# Fitting an antibody to an excisionase-family protein

An arginine, carrying its positive charge on a strand near a histidine and a threonine, was the most distinctive residue of this site. It belonged to the target, an excisionase-family DNA binding domain protein from Actinomycetes.

Target sequence: MTIAHPNTAQRPGDPRAAAPRQAERLMTPGQVAALFNVNPKTVTRWAGAGLLGSVRTPGGHRRFRASEVFALLNQNTTQ

Starting antibody Fv: VH: QVQLVQSGAEVKKPGSSVKVSCKASGGTFSRSFFNWVRQAPGQGLEWMGGIYPLTGGKNYAQKFQGRVTITADKSTSTAYMELSSLRSEDTAVYYCARGLDESYAPFFVMDVWGQGTTVTVSS VL: QSVLTQPPSASGTPGQRVTISCSGSSSNIGEFSVNWYQQLPGTAPKLLIYDNNKRPSGVPDRFSGSKSGTSASLAISGLQSEDEADYYCAADDDDIDGWVFGGGIKLTVL

This is the structural model for those sequences.
């Protein structure tokens, strides 16, 4: 299941691409790993496999939207 | 409504261990990230680590890796921090604090704090 | 020793505006939201500002926060005697995957 799509907000000429939304909460692979009690490397593998959407910083580091992370967590723990 | 009540003050000798408890009432215990933050006398705040009780997932600050153990007991809604090999520099007030009860904010704020537990390591 | 840098002290007089600074790096303030904590003498810290500029319920609007680049500021307008406290900035840090704090700033109200 794909958690998120790439955001086109960075393209020139899109009014929403002019600035990122300030209210987005981003998590590191380590923070996500703590929530799921897995290795951070496992979280990176999930992102690469499309199981959890991610974005990248200018430095190339992966980040995850908290809303998507908690949606996945709730999906896996509602039993 | 949400309260965090910590265990009482401790006086310890160097080389021993201390275990501080943090009992939560109100709100959701298992779906809140519980942080441990310490403050040496006259000094600032220092994050030690935290735990997400639902999964048992933990993060430790590198400085404390190997000396700190953070656990949670969902049945009693209690988080614990144990610090071993105590030194005089570990004399501090130890706080537990949790994030907002909202599903996506547990790492972004510490909005409820315990009253603090004073640990004195006397040589 | 603190990861985030704050001046050790500040002062102001009742009714005035005081600005408290906090300096970090690209691994913390440059990438993540800044929170501010107020610590009254002998008490636990209290959340004052979160998500750079938002106030929890019960925090007066004379407290405001801002962030630019790798730096953050807390402004207190209409300064009151009860604002005398220690103030800490805090942010997540990509290198430690956890909280980093400023060294704290003691605000004295003269």
């Amino acid at each position: 299941m794909t958690i998120a799509h790439p955001n086109t907000a960075q393209r020139p000429g899109d009014p929403r691409a002019a600035a990122p939304r300030q209210a987005e909460r981003l998590m590191t692979p380590g923070q996500v790993a703590a929530l799921f009690n897995v290795n951070p490397k496992t979280v990176t593998r999930w992102a690469g496999a499309g199981l959890l959407g991610s974005v990248r910083t200018p430095g190339g580091h992966r980040r995850f939207r908290a809303s998507e992370v908690f949606a996945l967590l709730n999906q896996n723990t509602t039993q | 409504q949400v309260q965090l009540v910590q265990s009482g003050a401790e006086v310890k000798k160097p080389g021993s261990s201390v275990k501080v408890s943090c009992k939560a009432s109100g709100g959701t215990f298992s779906r809140s990230f519980f942080n441990w933050v310490r403050q040496a006398p006259g000094q600032g705040l220092e994050w030690m680590g935290g735990i997400y009780p639902l999964t048992g997932g933990k993060n430790y600050a590198q400085k404390f890796q190997g000396r700190v153990t953070i656990t949670a007991d969902k049945s009693t809604s209690t988080a614990y921090m144990e610090l071993s090999s105590l030194r005089s520099e570990d004399t501090a007030v130890y706080y537990c604090a949790r994030g907002l009860d909202e599903s996506y904010a547990p790492f972004f704020v510490m909005d409820v704090w315990g009253q603090g537990t004073t640990v004195t390591v006397s040589s | 020793q603190s990861v985030l840098t704050q001046p050790p002290s500040a002062s102001g007089t009742p009714g005035q505006r005081v600005t408290i600074s906090c300096s970090g790096s690209s691994s913390n303030i440059g990438e993540f939201s800044v929170n501010w904590y107020q610590q009254l003498p002998g008490t636990a810290p209290k959340l004052l500002i979160y998500d750079n500029n938002k106030r929890p319920s019960g925090v007066p609007d004379r407290f405001s926060g801002s962030k630019s680049g790798t730096s953050a500021s807390l402004a207190i307008s209409g300064l009151q005697s009860e604002d005398e406290a220690d103030y800490y900035c805090a942010a997540d840090d990509d290198d430690i995957d956890g909280w980093v704090f400023g060294g704290g700033i003691k605000l004295t109200v003269l």

All structures and binding effects here were computed and would need confirming by experiment. Binder residues are marked HC (heavy chain) or LC (light chain), and unmarked residues are the target's. Numbering runs sequentially along each chain rather than by an antibody scheme.

## HC F107->M

The starting design, the first baseline, had no reliable pose, so HC F107 in CDR-H3 had no assignable partners. The methionine variant was dropped, being predicted to bind worse. It too lacked a reliable pose, leaving no contacts to explain the loss.

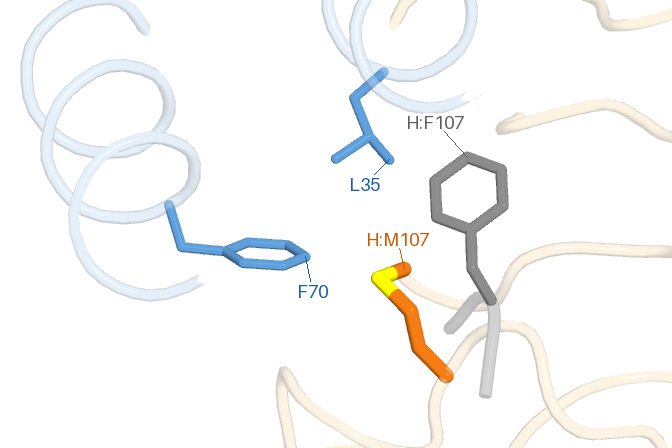
HC F107->M near L35 and F70, with the old side chain gray, the new one orange and target residues blue. Dashes in these pictures mark polar contacts in a single prediction; the text counts only contacts that most of the models share.

## LC F32->L / LC K54->E

These mutations fell in CDR-L1 and CDR-L2, whose starting contacts were likewise unknown. Predicted affinity turned out higher, and the variant became the baseline.

A defined pose emerged, with LC L32 against T28 and R63, while LC E54 made no lasting contact. Leucine may have fitted where the bulkier ring could not, or the added negative charge may have suited an arginine-rich target. Neither mutation was tested alone.

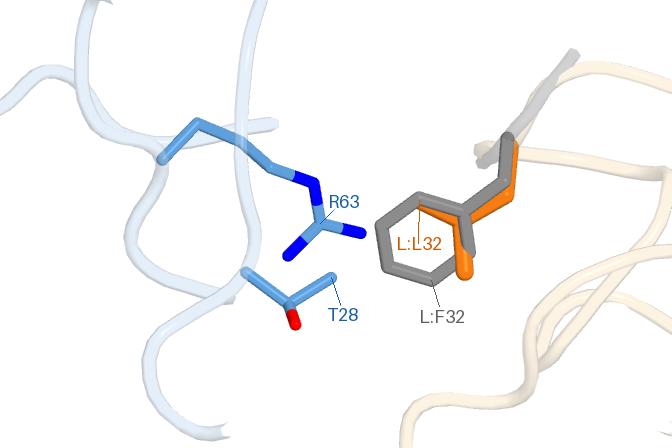
LC F32->L beside T28 and R63.

## HC F108->L / LC E31->N / LC D94->P

HC F108 in CDR-H3 lay against M27, Q31 and L35. LC E31 in CDR-L1 hydrogen-bonded to T57, H61 and the G59 backbone, and LC D94 in CDR-L3 rested on H61. Both acids formed salt bridges with R63.

Relative to the baseline, the mutations sharply lowered predicted affinity and were discarded. No dependable pose remained, plausibly because R63 had lost its negatively charged partners.

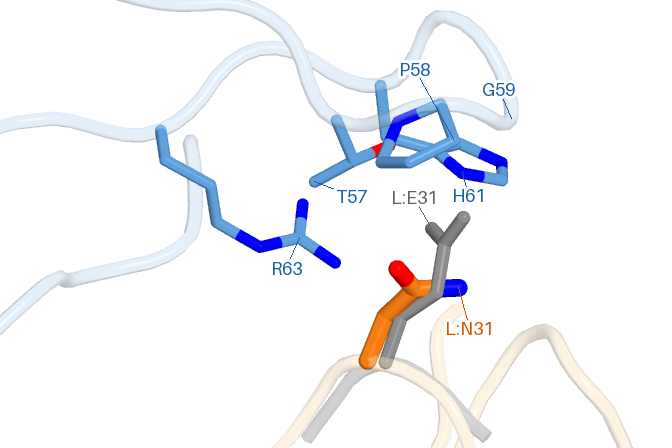
LC E31->N with T57, P58, G59, H61 and R63.

## HC G57->Q / HC F108->L

HC G57 in CDR-H2 grazed A34 and N37, while HC F108 covered M27, Q31 and L35. The variant's computed affinity appeared far lower than that of the baseline, which stayed.

The binder could no longer be placed reliably. Glycine takes little room and permits unusual backbone angles, so glutamine may have crowded the target or strained the loop, although its effect was not isolated.

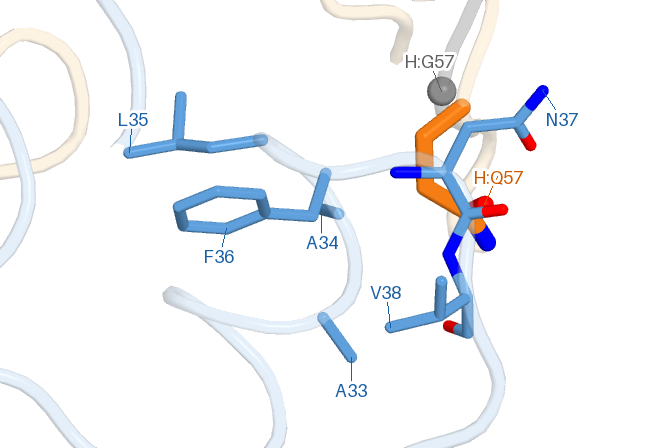
HC G57->Q beside the target stretch from A33 to V38.

## HC A105->P

HC A105 in CDR-H3 sat against R25. Following the mutation to proline, the complex showed impaired predicted binding, and alanine stayed.

The pose became uncertain. Proline restricts the backbone and removes its amide hydrogen, either of which could have disturbed the loop's shape.

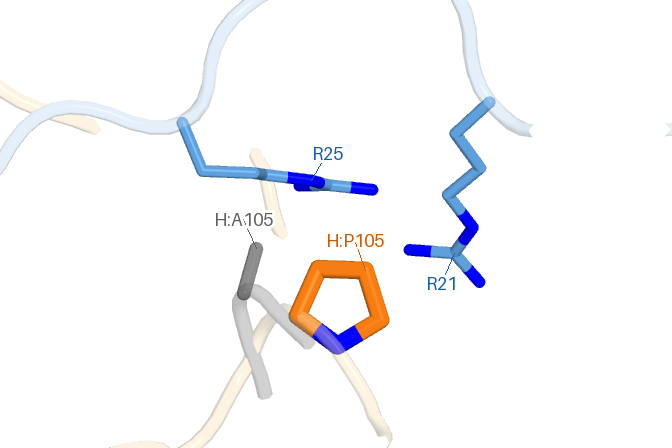
HC A105->P near R21 and R25.

## HC F108->L / LC L32->Q

HC F108 met M27, Q31 and L35, and LC L32 met T28 and R63. In this variant, the binder's modelled hold on the target was about unchanged, so the baseline stood.

HC L108 only brushed R25, and LC Q32 only brushed T28 and R63. HC A105 lost its packing with R25, as did LC D94 with H61, but HC F107 reached M27, perhaps compensating. Since HC L108 was tolerated here, its companion mutations became the likelier causes of the earlier large losses.

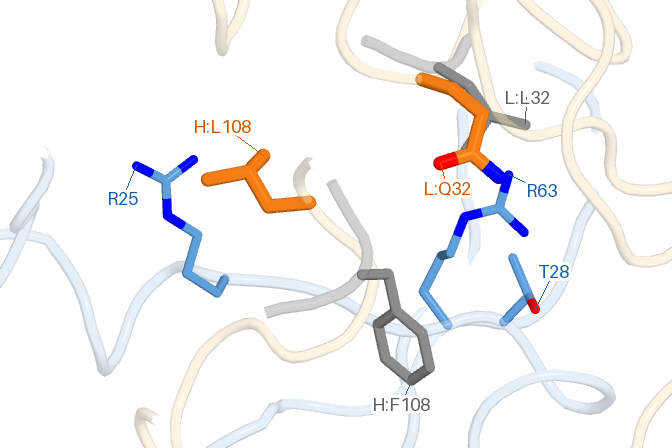
HC F108->L / LC L32->Q with R25, T28 and R63.

## HC Y52->N / HC E102->K

HC Y52 in CDR-H2 leaned on the helical residues L35 and L73, and HC E102 in CDR-H3 skimmed F70. The variant was dropped, with far worse predicted binding.

No trustworthy pose was found. Small, polar asparagine probably could not replace a ring against the leucines, and lysine may have been unwelcome near the target's arginines.

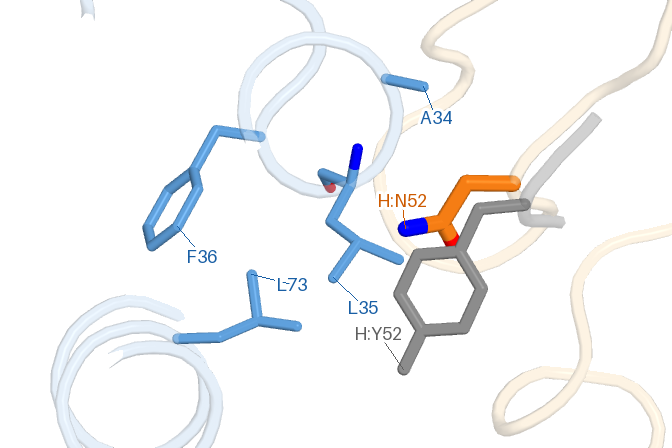
HC Y52->N among A34, L35, F36 and L73.

## LC D92->W

LC D92 in CDR-L3 hydrogen-bonded to Q31. Predicted affinity following the mutation turned out far higher, and tryptophan entered the baseline.

LC W92 lay against Q31 in a shifted pose. HC F107 moved from F70 to M27 and Q31, which HC F108 released, and HC P106 took up F70. This lone mutation earned the credit, probably because the broad indole covered more of the helix than aspartate had and let CDR-H3 resettle.

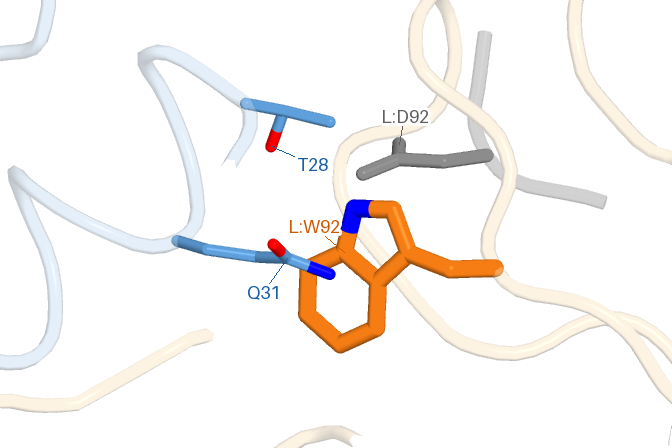
LC D92->W beside T28 and Q31.

## HC G56->Q / LC E31->T / LC D97->Q

HC G56 in CDR-H2 grazed N37, and LC D97 in CDR-L3 rested on G30. LC E31 engaged T57, G59, H61 and R63. Against the baseline, the mutations greatly lowered expected affinity and were not kept.

LC T31 hydrogen-bonded only to R63, LC Q97 bonded to the G30 backbone, and HC Q56 still grazed N37. As the pose shifted, the heavy chain gained packing with L26, M27 and F36, while HC Y104 left F70. The likeliest cost was that short, neutral threonine could not sustain glutamate's network.

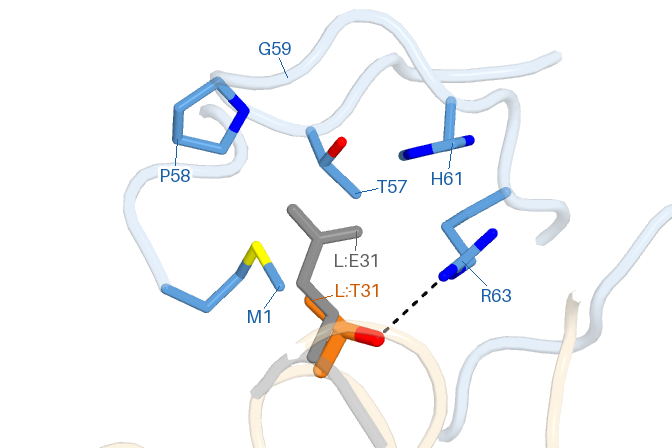
LC E31->T with T57, G59, H61 and R63.

## HC S103->R / HC Y104->L

In CDR-H3, HC S103 lightly touched Q22, and HC Y104 lay across Q22, A66 and F70. The variant's predicted affinity seemed lower, and the baseline was retained.

The pose moved, leaving HC R103 without a steady partner and HC L104 just reaching R25. Either lost aromatic packing or repulsion between arginines could have been responsible.

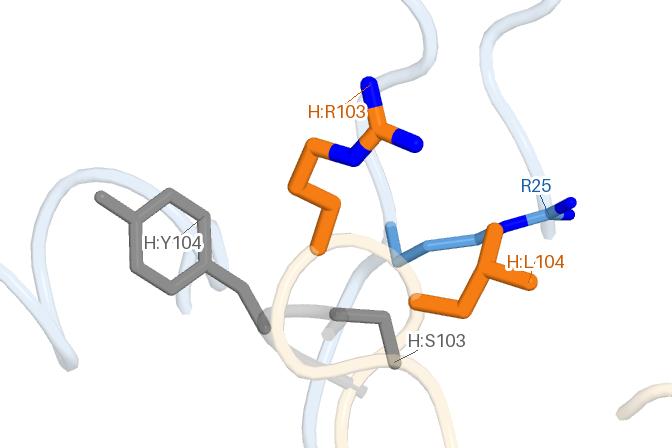
HC S103->R / HC Y104->L near R25.

## HC S103->N / LC R55->G

HC S103 grazed Q22, while LC R55 in CDR-L2 shared a backbone-to-backbone hydrogen bond with G13. Following these mutations, the complex showed essentially unchanged computed binding, and neither was carried forward.

HC N103 had no persistent contact, and LC G55 merely brushed G13. These peripheral interactions apparently contributed little.

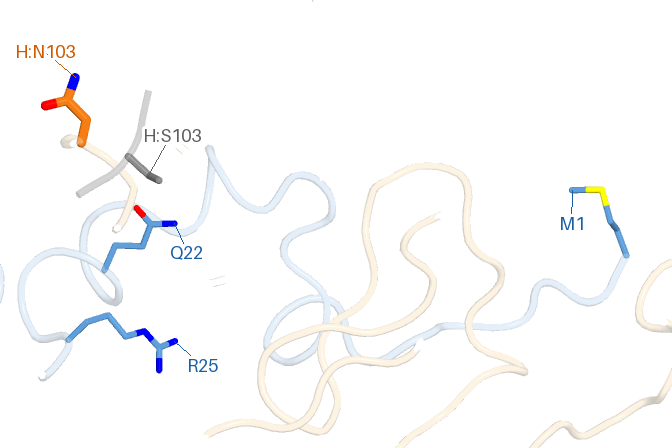
HC S103->N with M1, Q22 and R25.

## HC R31->Y / LC E31->V

HC R31 in CDR-H1 hydrogen-bonded to N74, and LC E31 linked T57, G59, H61 and R63. The binder's predicted hold was far weaker in this variant, which was set aside.

In an altered pose, HC Y31 found no stable partner and LC V31 only leaned on T57. Valine's side chain offers neither charge nor hydrogen bonds, which again pointed to the glutamate, though losing the bond to N74 may also have mattered.

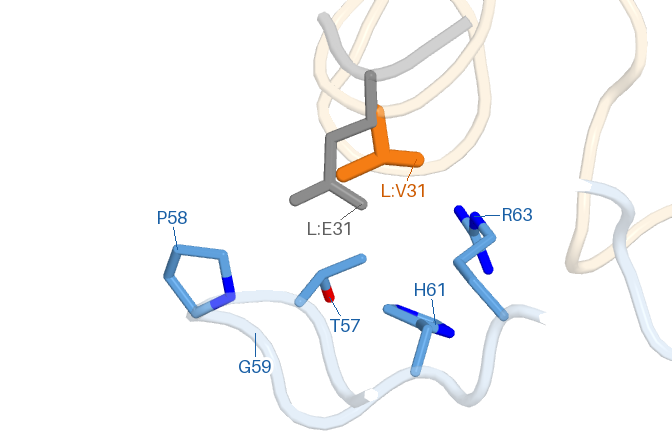
LC E31->V with T57, P58, G59, H61 and R63.

## HC Y104->L / LC Y50->I

HC Y104 contacted Q22, A66 and F70, and the framework residue LC Y50 rested on P15. The variant brought no real predicted gain or loss, so the baseline remained.

HC L104 kept contact with F70, while LC I50 skimmed P15 and A18. Leucine seemed an adequate hydrophobic substitute here, which cast suspicion on HC R103 in the earlier pairing.

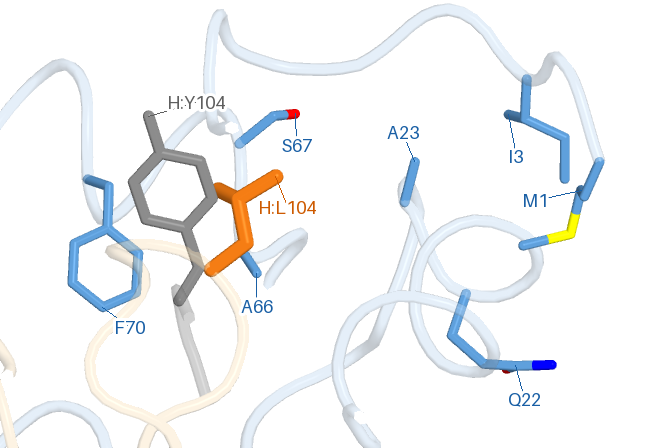
HC Y104->L with target residues including Q22, A66 and F70.

## HC A105->V / HC D111->I

By this stage HC A105 only grazed R25, and HC D111, also in CDR-H3, had no steady contact. Modelled affinity turned out higher, and both mutations joined the baseline.

HC V105 nestled against Q22 and R25, while HC I111 made no lasting contact. In the shifted pose, HC E102 and HC F107 replaced HC Y104 and HC P106 on F70, HC F108 regained M27, and HC T55 left L35. Valine may have added packing without proline's backbone constraints, but an indirect effect of isoleucine on the loop was also possible.

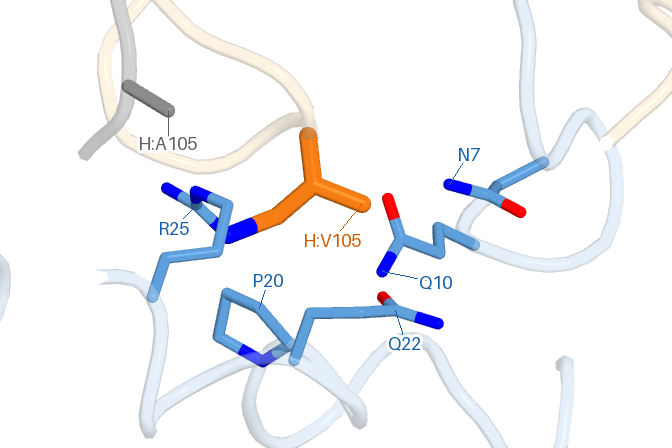
HC A105->V near P20, Q22 and R25.

## HC F33->V / HC G57->Y / HC Y104->N

HC F33 in CDR-H1 pressed on A34, HC G57 grazed A34 and N37, and HC Y104 no longer had a steady partner. Compared with the baseline, the mutations steeply lowered predicted affinity and were rejected.

No reliable pose survived. Bulk in place of HC G57 was again a suspect, as was the loss of the ring against A34.

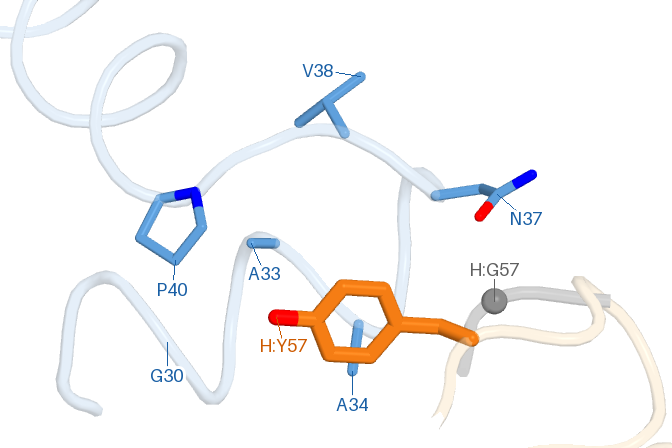
HC G57->Y near A33, A34, N37 and P40.

## HC Y52->F / HC S103->D / HC V109->T

HC Y52 lay against L35 and L73. In CDR-H3, HC S103 now brushed P20, and HC V109 had no regular contact. The variant's computed affinity appeared higher, making it the new baseline.

HC F52 kept both leucines, suggesting that the hydroxyl was dispensable. HC D103 just reached R25, and HC T109 had no steady partner. With a shift in pose, HC E102 and HC V105 gained backbone hydrogen bonds to R25, HC T55 returned to L35, and HC F33 left A34. Aspartate may have drawn the loop toward R25, consistent with the loss seen with arginine and the unchanged result with asparagine, but none was tested alone.

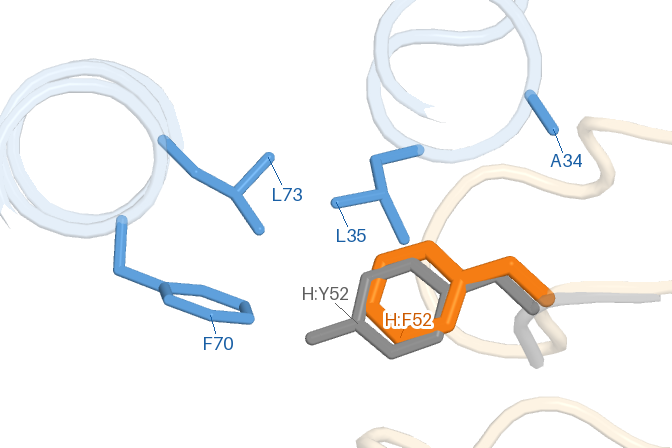
HC Y52->F among A34, L35, F70 and L73.

## HC G57->N / HC F108->L / LC D94->I

HC G57 skimmed A34 and N37, HC F108 covered M27, Q31 and L35, and LC D94 touched H61 while pairing with R63. Following the mutations, the complex showed severely impaired predicted binding, and the baseline stayed.

The pose was no longer well defined. Isoleucine could not form the salt bridge, and asparagine may have crowded CDR-H2, but their shares of the loss could not be separated.

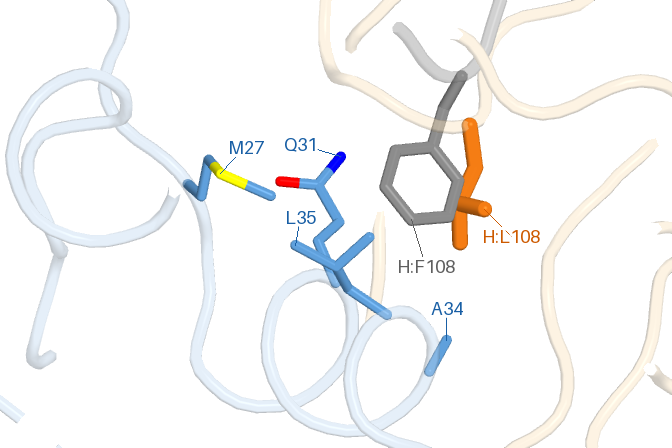
HC F108->L with M27, Q31, A34 and L35.

## The resulting design

The best design carried HC Y52->F / HC S103->D / HC A105->V / HC V109->T / HC D111->I and LC F32->L / LC K54->E / LC D92->W. It was predicted to bind far better than the start, through a confidently modelled interface.

Final sequence: VH: QVQLVQSGAEVKKPGSSVKVSCKASGGTFSRSFFNWVRQAPGQGLEWMGGIFPLTGGKNYAQKFQGRVTITADKSTSTAYMELSSLRSEDTAVYYCARGLDEDYVPFFTMIVWGQGTTVTVSS VL: QSVLTQPPSASGTPGQRVTISCSGSSSNIGELSVNWYQQLPGTAPKLLIYDNNERPSGVPDRFSGSKSGTSASLAISGLQSEDEADYYCAAWDDDIDGWVFGGGIKLTVL

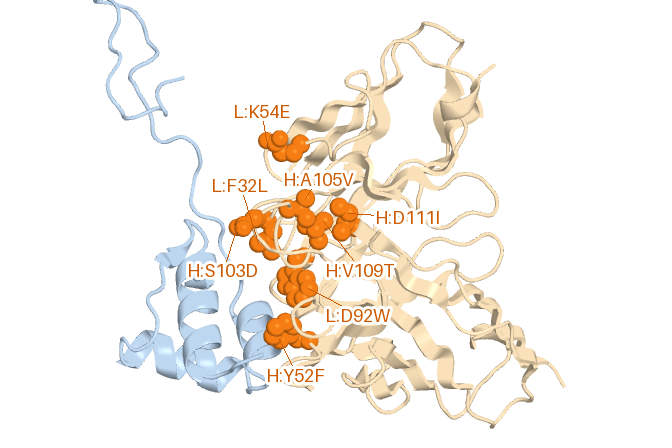
The final complex, with the target pale blue, the binder pale orange and side chains changed from the start as orange spheres.

## What this target wanted from a binder

The predictions favored acids at LC E31 and LC D94 facing R63, with the glutamate also reaching T57, G59 and H61. Nearby, they favored a large aromatic, LC W92, against Q31 and hydrogen-bonded to T28, the only gain traced to a single mutation. LC L32 added nonpolar contact with T28.

The target's hydrophobic patch was met by rings: HC F52 on L35 and L73, HC F107 on L35 and F70, and the apparently more replaceable HC F108 on M27, Q31 and L35. Around R25, the favored loop held acidic HC E102 and HC D103 with compact HC V105, and made backbone hydrogen bonds. Polar HC S30, HC R31 and HC T55 bonded to Q79, N74 and the L35 backbone, respectively.

The predictions disfavored methionine for HC F107 in the starting design, and proline at HC position 105. They also went against every variant that removed an acid facing R63, replaced HC G57, took the ring from HC position 52, or put a positive charge at HC positions 102 or 103, although those warnings all came from combined mutations.